Scientist: The target is the beta subunit of an aromatic-ring-hydroxylating dioxygenase from an alphaproteobacterium, possibly just one domain of it. The binder is a 90-residue minibinder. How does the starting design sit?
Target: MTQKITLEEAAALLWQEADLLDHREYDAWLNLWSDDGIYVVPIEKGVEDFANRLNYAYDDGEMRRMRVARLKSSYSMSAIAAADTIRTVSRFVVTGERSNEIDIRAAQILVEYRRDKTRPIAANVDVTVRRTENGLKLVKKVIWLAHSEEAVSGVGYLL
Starting binder: DDDEDEYLEFKFRAKNENLGSGTDLKATVYKEDGKYFQTIYEYDKEEGEWVEASQNYVKESVVKALKKYVKEGEENDDDDVEIEVEFEEE

Here is the predicted structure of the unmutated complex.
């Protein structure tokens, strides 16, 4: 199948992802990914050589599974036991196309509820989506966190 | 004997050109069950302490690059060497 992916289809996948993450449906979230997909939360802004840089997160398929395993266990005390999240994803812009993939840029606004306090976490996200025999899959998600002079403490959940 | 090759700890600063300043960071990396485990800490100015920001397993290629980088920083005879992380392509 070589039909192009519409922006609407890609946006629907990202809304599905947001819904799954905010309801802690981590196994379903893992199933949204292609095996070769890369999940990245960079530290250094504007630098895309992620494999050779420090990142807050840089997960291939195995590493995404390990991160989910840690989230399901209560071993990471600061992330799971203390926080709920609600996020929106919007402002979708196509930044690239190929026969079976689309690159999009979006805004992600997440509100964290922890210890009777709310904290907004804002990011620009770059996403690549691929059409496969099993439907649309995530191939790359890069979460460019908005810079702040305050520490991004306790962010152990998925972005 | 190179026992300490399996543990790295260093401070660094991520820059944001739009604000003219960066974020103070600390990283640790150690080997656990055949895999390298990275923890990133950010300095919380209000609490006056380092707080865990993220945890991630990392590939050996990243560890090799970090070992080289840290080794070069340690030539300055300072265990708390502040290293500004800025990778340049040659």

Colleague: Its strands and first helix cover target strand residues Tyr56 and Tyr58, the helix from Glu62 to Arg70, and loops around Ile43, Leu54 and Glu149. Binder Phe10, Phe12 and Leu66 press against target Leu54, and binder Leu25 and Ile40 against target Ile43. Binder Lys35 pairs with target Glu62, while binder Tyr57 covers target Met63 and Met66. Everything here, structures and effects alike, is computed from modelled interfaces, not measured by experiment.

Scientist: Take F37Y + E86N + F87M first. Binder Phe37, on strand 3, lies against target Arg70. Binder Glu86 and Phe87, near the C-terminus, only graze target Glu44. What happens?

Colleague: The mutant is predicted to be harmless, with affinity about unchanged, so the starting design stays the best design so far. None of the three new side chains is placed confidently, so the contacts can't explain the result.

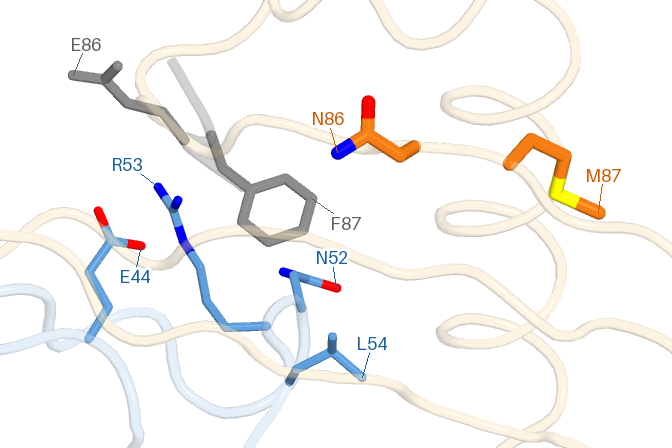
Close-up of F87M + E86N laid onto the earlier design's pose, with old side chains gray, new ones orange, and target Glu44, Asn52, Arg53 and Leu54 blue. The close-ups each come from a single predicted structure, whose polar contacts are dashed; only those that persist from model to model count as bonds in the text.

Scientist: Next, E42V + N56S + D80N. Binder Glu42, on strand 3, hydrogen-bonds to target Tyr56 and the backbone of Val152, and also touches Ala151. Binder Asn56, on strand 4, hydrogen-bonds to target Arg67 and the backbone of Tyr58, and touches Ala57. Binder Asp80 sits in a loop away from the target.

Colleague: Predicted affinity is higher, and all three edits carry forward. The binder shifts on the target: Val42 now rests on target Glu149, Ser56 keeps only the bond to Arg67, and Asn80 still touches nothing. Removing a negative charge near the target's Glu149 and Glu150 may help, but the three edits can't be separated.

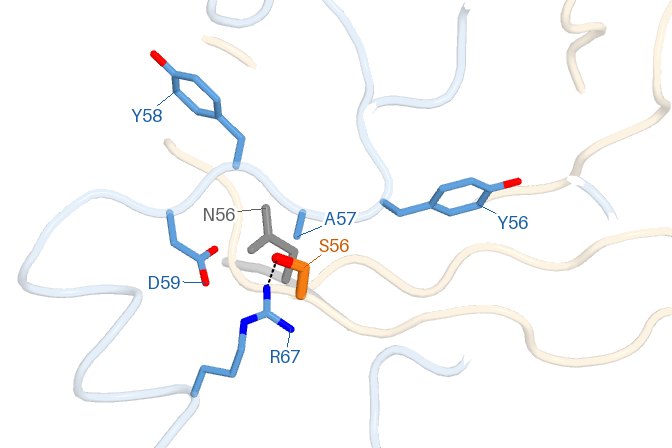
Close-up of N56S, with target Tyr56, Ala57, Tyr58, Asp59 and Arg67.

Scientist: Now V62Y alone. Binder Val62 is on helix 1 and makes no lasting contact with the target.

Colleague: This edit is predicted to be very helpful, a large gain, and it is kept. Tyr62 covers target Ala51, Arg53 and Tyr58, and hydrogen-bonds to the Asn55 side chain and to the backbones of Arg53 and Asn55. Nearby, binder Ala27 now meets target Leu54, and binder Lys59 pairs with target Glu62. The likely reason is size: a broad aromatic ring reaches a surface that valine leaves uncovered.

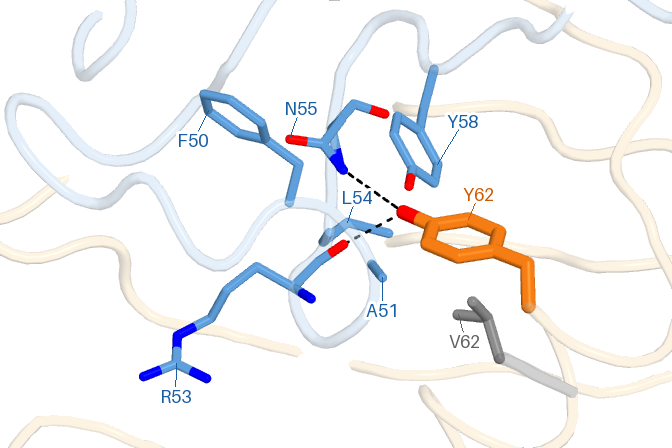
Close-up of V62Y, with target Phe50, Ala51, Arg53, Leu54, Asn55 and Tyr58.

Scientist: What about K15Y + Y62L + Y69Q? Binder Lys15, on strand 1, touches nothing on the target. Tyr62 has the contacts just described, and binder Tyr69, further along helix 1, lies against target Arg53.

Colleague: Predicted affinity is lower, so the edits are dropped. Leu62 only skims target Arg53 and Leu54, Gln69 makes no lasting contact, and Tyr15 gains just a light touch on Glu44 and Lys45. The pose also moves. Losing two aromatic rings over the Arg53 region is a plausible cause, though the mutant can't say which loss matters more.

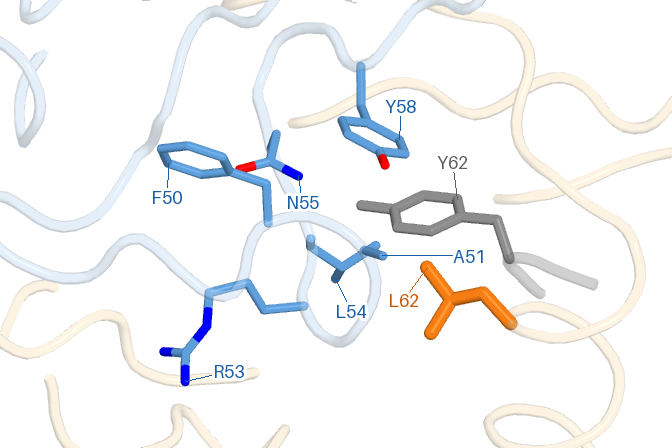
Close-up of Y62L, with target Phe50, Ala51, Arg53, Leu54, Asn55 and Tyr58.

Scientist: Then Y62E by itself, replacing the same tyrosine and its contacts with target Ala51, Arg53, Asn55 and Tyr58.

Colleague: It is predicted to be harmful, and the best design so far keeps Tyr62. The new binder Glu62 touches only target Tyr58, and binder Lys59 loses its salt bridge with the target's own Glu62. With no other edit involved, the drop belongs to this one. Glutamate probably falls short because it has no ring to cover the surface.

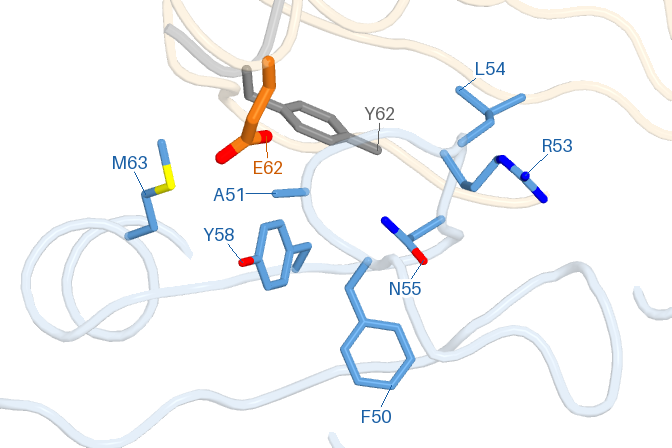
Close-up of Y62E, with target Phe50, Ala51, Arg53, Leu54, Asn55, Tyr58 and Met63.

Scientist: Position 62 again, in Y43E + Y62F + A65K. Binder Tyr43, on strand 3, is clear of the target. Tyr62 is as before, and binder Ala65, on helix 1, rests on target Asn52.

Colleague: Predicted affinity hardly changes, so nothing is adopted. Phe62 loses the hydrogen bonds but still covers target Arg53 and Leu54. Lys65 hydrogen-bonds to Asn52, and Glu43 stays clear. The ring may matter more at position 62 than the hydroxyl, although the other edits could be masking a cost.

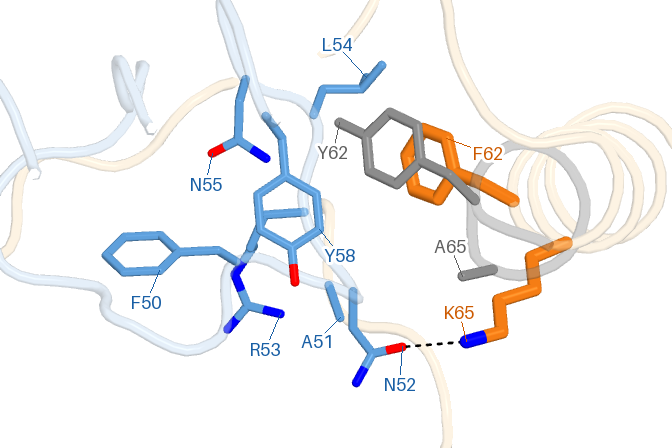
Close-up of Y62F + A65K, with target Phe50, Ala51, Asn52, Arg53, Leu54, Asn55 and Tyr58.

Scientist: Consider N16D + G20K + I83V. Binder Asn16, on strand 1, grazes target Glu149. Binder Gly20, on strand 2, and Ile83, on strand 5, have no lasting contacts.

Colleague: The mutant is predicted to be harmless, no better and no worse, and is set aside. Lys20 forms a salt bridge with target Glu149, while Asp16 loses its slight touch and Val83 stays clear. The new salt bridge brings no visible gain, perhaps because both charges must give up water to form it.

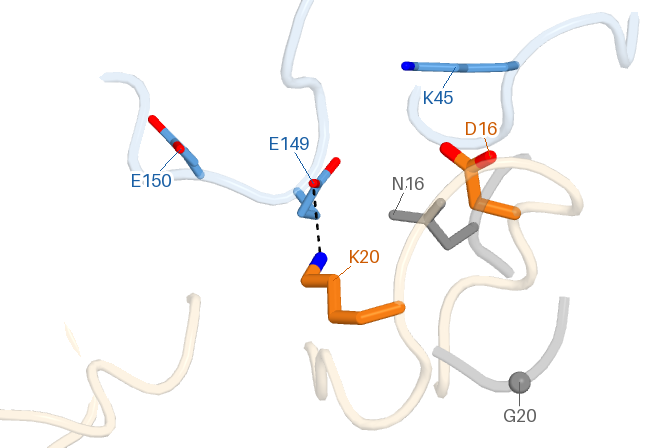
Close-up of N16D + G20K, with target Lys45, Glu149 and Glu150.

Scientist: K35V + A53L + Y69R next. Binder Lys35, on strand 3, lies along target Met66. Binder Ala53, on strand 4, sits against target Tyr56, and binder Tyr69 against target Arg53.

Colleague: Predicted affinity falls, and the best design so far is unchanged. Val35 still meets Met66, and Leu53 reaches further, to target Glu149, Val152 and Ser153, yet the pose shifts. Arg69 puts a positive charge beside target Arg53, and that repulsion is one likely cost. The mutant doesn't isolate it.

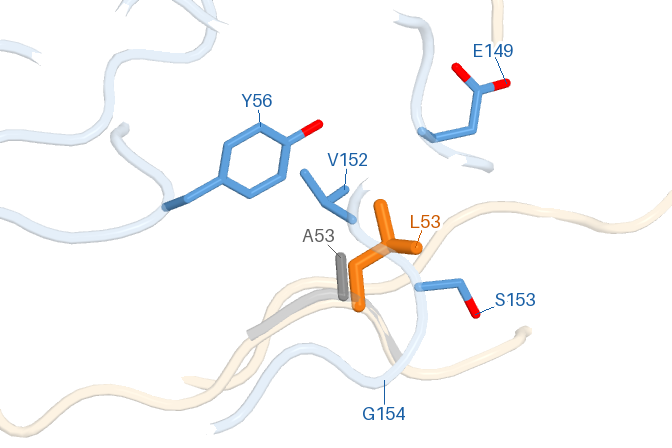
Close-up of A53L, with target Tyr56, Glu149, Val152, Ser153 and Gly154.

Scientist: A single edit: A27R. Binder Ala27, on strand 2, sits against target Leu54.

Colleague: It is predicted to be strongly harmful, and alanine stays. The model can't place Arg27 with confidence, so its new contacts are unknown. A long, charged side chain probably suits the small, greasy space beside Leu54 badly.

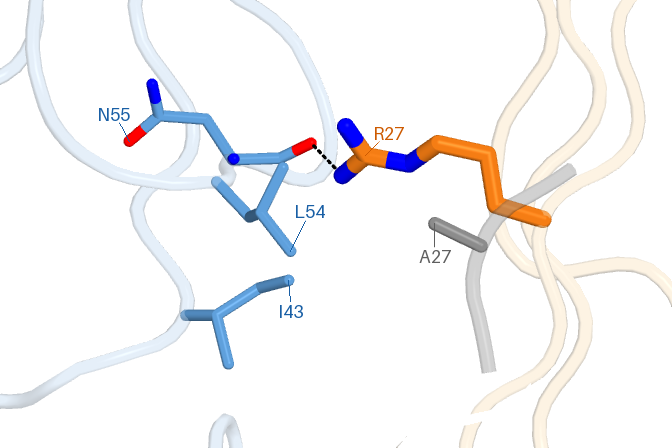
Close-up of A27R, with target Ile43, Leu54 and Asn55.

Scientist: And F12H + I40N + A53E? Binder Phe12, on strand 1, brushes target Leu54. Binder Ile40, on strand 3, covers target Leu54 and Tyr56, and Ala53 sits against Tyr56.

Colleague: Predicted affinity is far lower, so all three are rejected. His12 touches target Ile43 and Glu44, Asn40 hydrogen-bonds to the Tyr56 backbone, and Glu53 touches Tyr56, Ser153 and Val155. Binder Ser54 loses its contacts with Tyr56. The likely problem is polar or charged groups where greasy ones were, but the blame can't be divided among them.

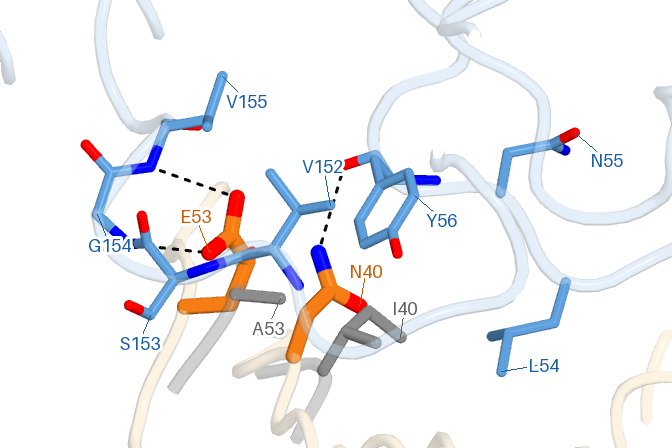
Close-up of A53E + I40N, with target Leu54, Asn55, Tyr56, Val152, Ser153, Gly154 and Val155.

Scientist: Now Y69F alone. Binder Tyr69 lies against target Arg53, with no hydrogen bond to the target.

Colleague: This edit is predicted to be helpful, a plain gain, and Phe69 joins the best design so far. It keeps the contact with Arg53, though binder Ala65 and Leu66 lose theirs with target Asn52 and Arg53. A plausible reason is that the ring stays while a hydroxyl with no partner on the target goes.

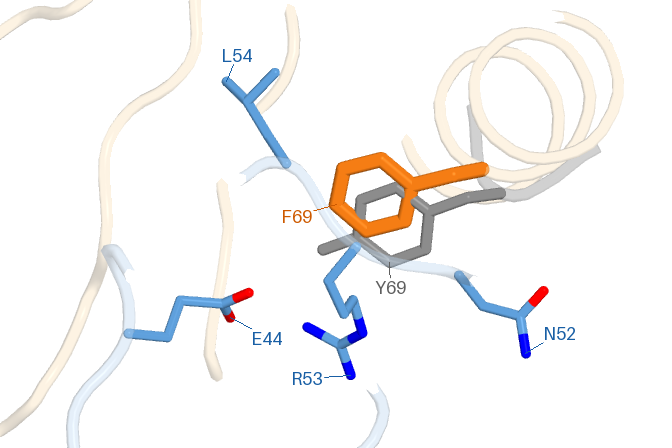
Close-up of Y69F, with target Glu44, Asn52, Arg53 and Leu54.

Scientist: G22S + T23V + D79P is next. Binder Thr23, on strand 2, rests on target Glu149. Its neighbor Gly22 and the loop residue Asp79 touch nothing on the target.

Colleague: Predicted affinity is higher again, and all three edits are kept. Val23 stays on Glu149, Ser22 just reaches it, and Pro79 remains clear. Binder Leu25 gains target Tyr56, but binder Gln55 and Ser56 lose hydrogen bonds to target Arg67. These mixed changes don't explain the gain, and no single edit can claim it.

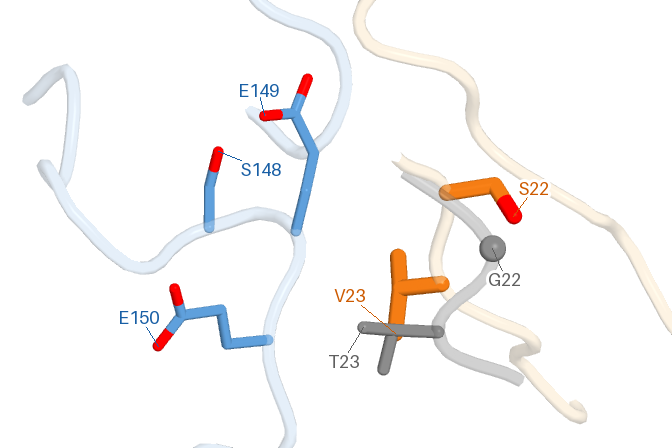
Close-up of T23V + G22S, with target Ser148, Glu149 and Glu150.

Scientist: Try Q38R + Y43I + F69L. Binder Gln38, on strand 3, hydrogen-bonds to the backbone of target Asn55. Tyr43 is clear of the target, and Phe69 covers Arg53.

Colleague: The mutant is predicted to be strongly harmful, and none of it is kept. Yet Arg38 keeps the bond to the Asn55 backbone and adds one to that of Tyr56, Leu69 still meets Arg53, and Ile43 grazes target Ala151. Binder Lys59 does lose target Asp60, but the contacts don't account for so large a drop.

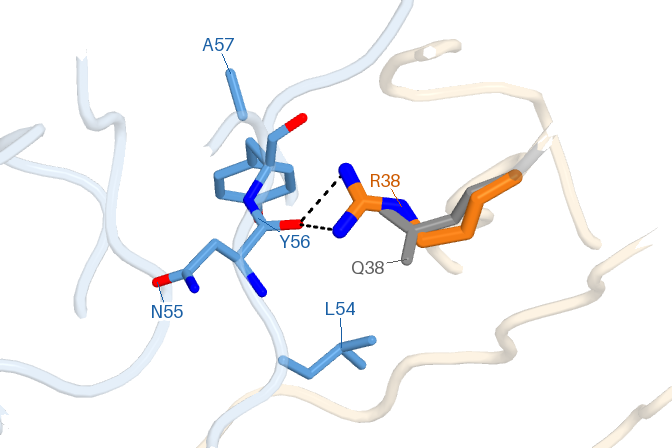
Close-up of Q38R, with target Leu54, Asn55, Tyr56 and Ala57.

Scientist: How about L25R alone? Binder Leu25, on strand 2, covers target Ile43 and Tyr56.

Colleague: Predicted affinity is lower, so leucine stays. That comes despite many new contacts: Arg25 touches Ile43 and Glu149, and hydrogen-bonds to Tyr56 and to the backbones of Ser148, Glu149 and Glu150. Perhaps the cost of stripping water from a charged group outweighs those bonds.

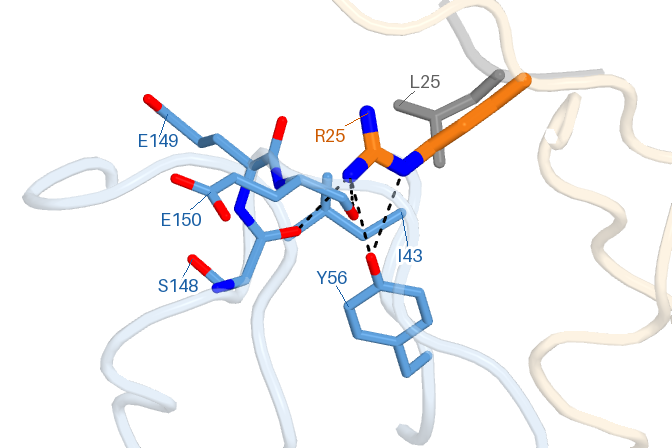
Close-up of L25R, with target Ile43, Tyr56, Ser148, Glu149 and Glu150.

Scientist: N16Y, then. Binder Asn16 now only brushes target Lys45.

Colleague: It is predicted to be harmless, with no real change, and isn't adopted. Tyr16 lies against target Lys45 and His147 and hydrogen-bonds to the Ile43 backbone. The contacts alone would suggest a gain, so they don't explain the flat result.

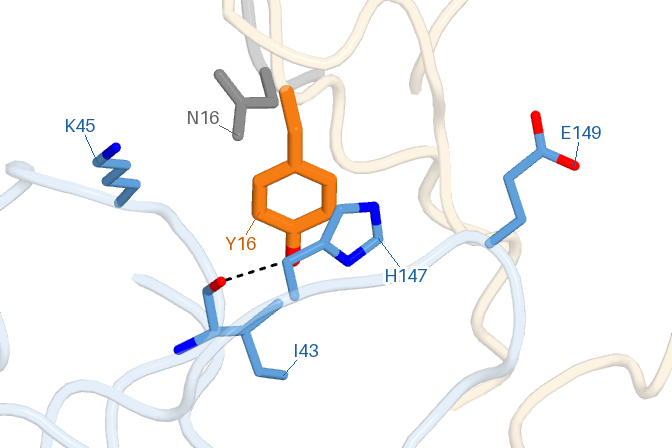
Close-up of N16Y, with target Ile43, Lys45, His147 and Glu149.

Scientist: K31R? Binder Lys31, on strand 2, has no lasting contact with the target.

Colleague: Predicted affinity stays level, and Lys31 remains. Arginine doesn't reach the target either, and it carries the same positive charge, so little should change.

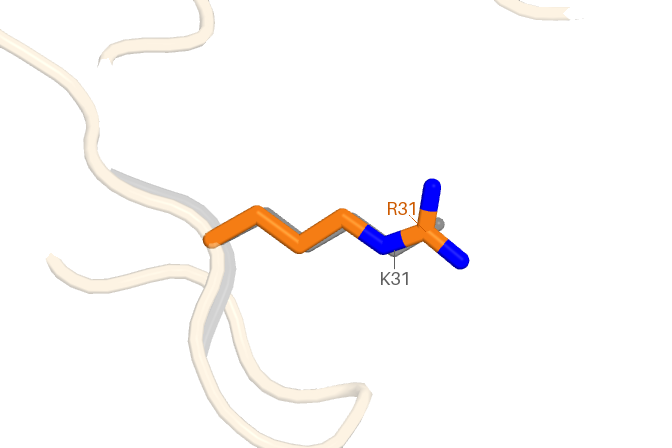
Close-up of K31R, with no target residue close enough to be drawn.

Scientist: Next, D5N + V23T + E52I. Binder Asp5, on strand 1, touches nothing. Val23 rests on target Glu149, and binder Glu52, on strand 4, skims target Ser153 and Gly154.

Colleague: This mutant is neutral by prediction, and the best design so far stands. Thr23 keeps the Glu149 contact, Ile52 skims target Ala151 and Val155 instead, and Asn5 stays clear. Valine and threonine are close in size and shape, which may be why position 23 accepts either.

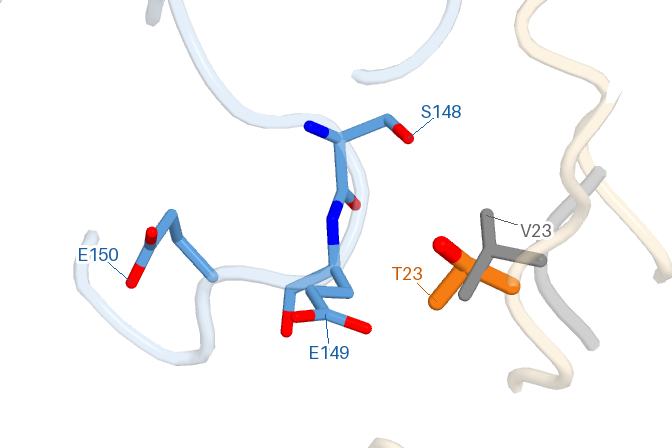
Close-up of V23T, with target Ser148, Glu149 and Glu150.

Scientist: And F10Y + F12H + L25M? On strand 1, binder Phe10 covers target Leu54 and Phe12 rests on Glu44. Leu25 covers Ile43 and Tyr56.

Colleague: Predicted affinity is far lower, and the edits are refused. Tyr10 still covers Leu54, and His12 adds a hydrogen bond to Glu44, but Met25 trades Tyr56 for Glu149. Less greasy cover along these strands is a plausible cause, with the three edits inseparable.

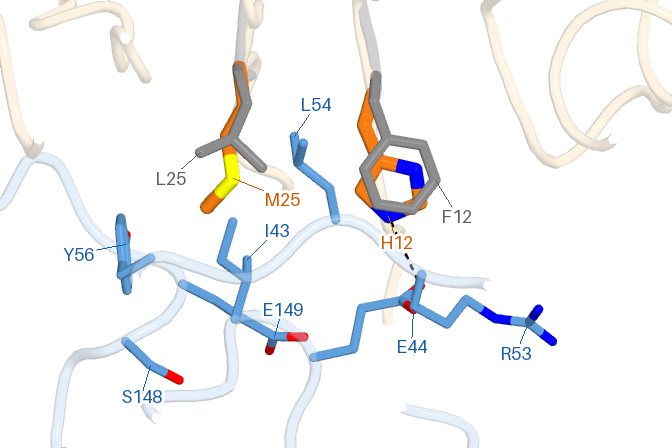
Close-up of L25M + F12H, with target Ile43, Glu44, Arg53, Leu54, Tyr56, Ser148 and Glu149.

Scientist: Which design is the overall best, then?

Colleague: The one carrying E42V + N56S + D80N + V62Y + Y69F + G22S + T23V + D79P. Its predicted affinity is far higher than the start's, and its interface is modelled with confidence. Whether it really binds is unknown.
Final binder: DDDEDEYLEFKFRAKNENLGSSVDLKATVYKEDGKYFQTIYVYDKEEGEWVEASQSYVKESYVKALKKFVKEGEENDDPNVEIEVEFEEE

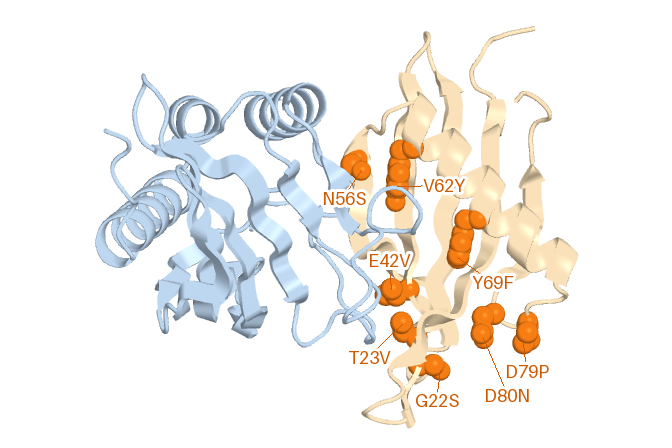
The whole final complex, with the target pale blue, the binder pale orange, and side chains that differ from the start as orange spheres.

Scientist: What does this target want from a binder?

Colleague: The predictions favor greasy and aromatic cover around target Leu54, Ile43, Tyr56 and Arg53. Binder position 62 carries the most visible gain and favors an aromatic: tyrosine is far better than valine, glutamate is worse, and phenylalanine looks tolerated in a combined mutant. Position 69 favors phenylalanine over tyrosine. Glutamine, arginine and leucine there appear only in weaker combinations.

Scientist: And the strands?

Colleague: Position 27 favors small alanine over arginine, and position 25 favors leucine over arginine. Methionine at 25 is doubtful, since it was tried only alongside other edits. Keeping Phe12, Ile40, Ala53 and Gln38 is the safer course, because changes there occur only in mutants predicted to be worse, though never alone.

Scientist: What should be avoided?

Colleague: Charge pushed into the greasy center, and a positive charge beside target Arg53, though the latter was tested only in company. Counting contacts also misleads: Arg25 gains several hydrogen bonds and still ranks lower. At the edge, positions 16 and 31 tolerate change but offer no predicted gain, so the predictions favor putting effort into the aromatic and greasy core.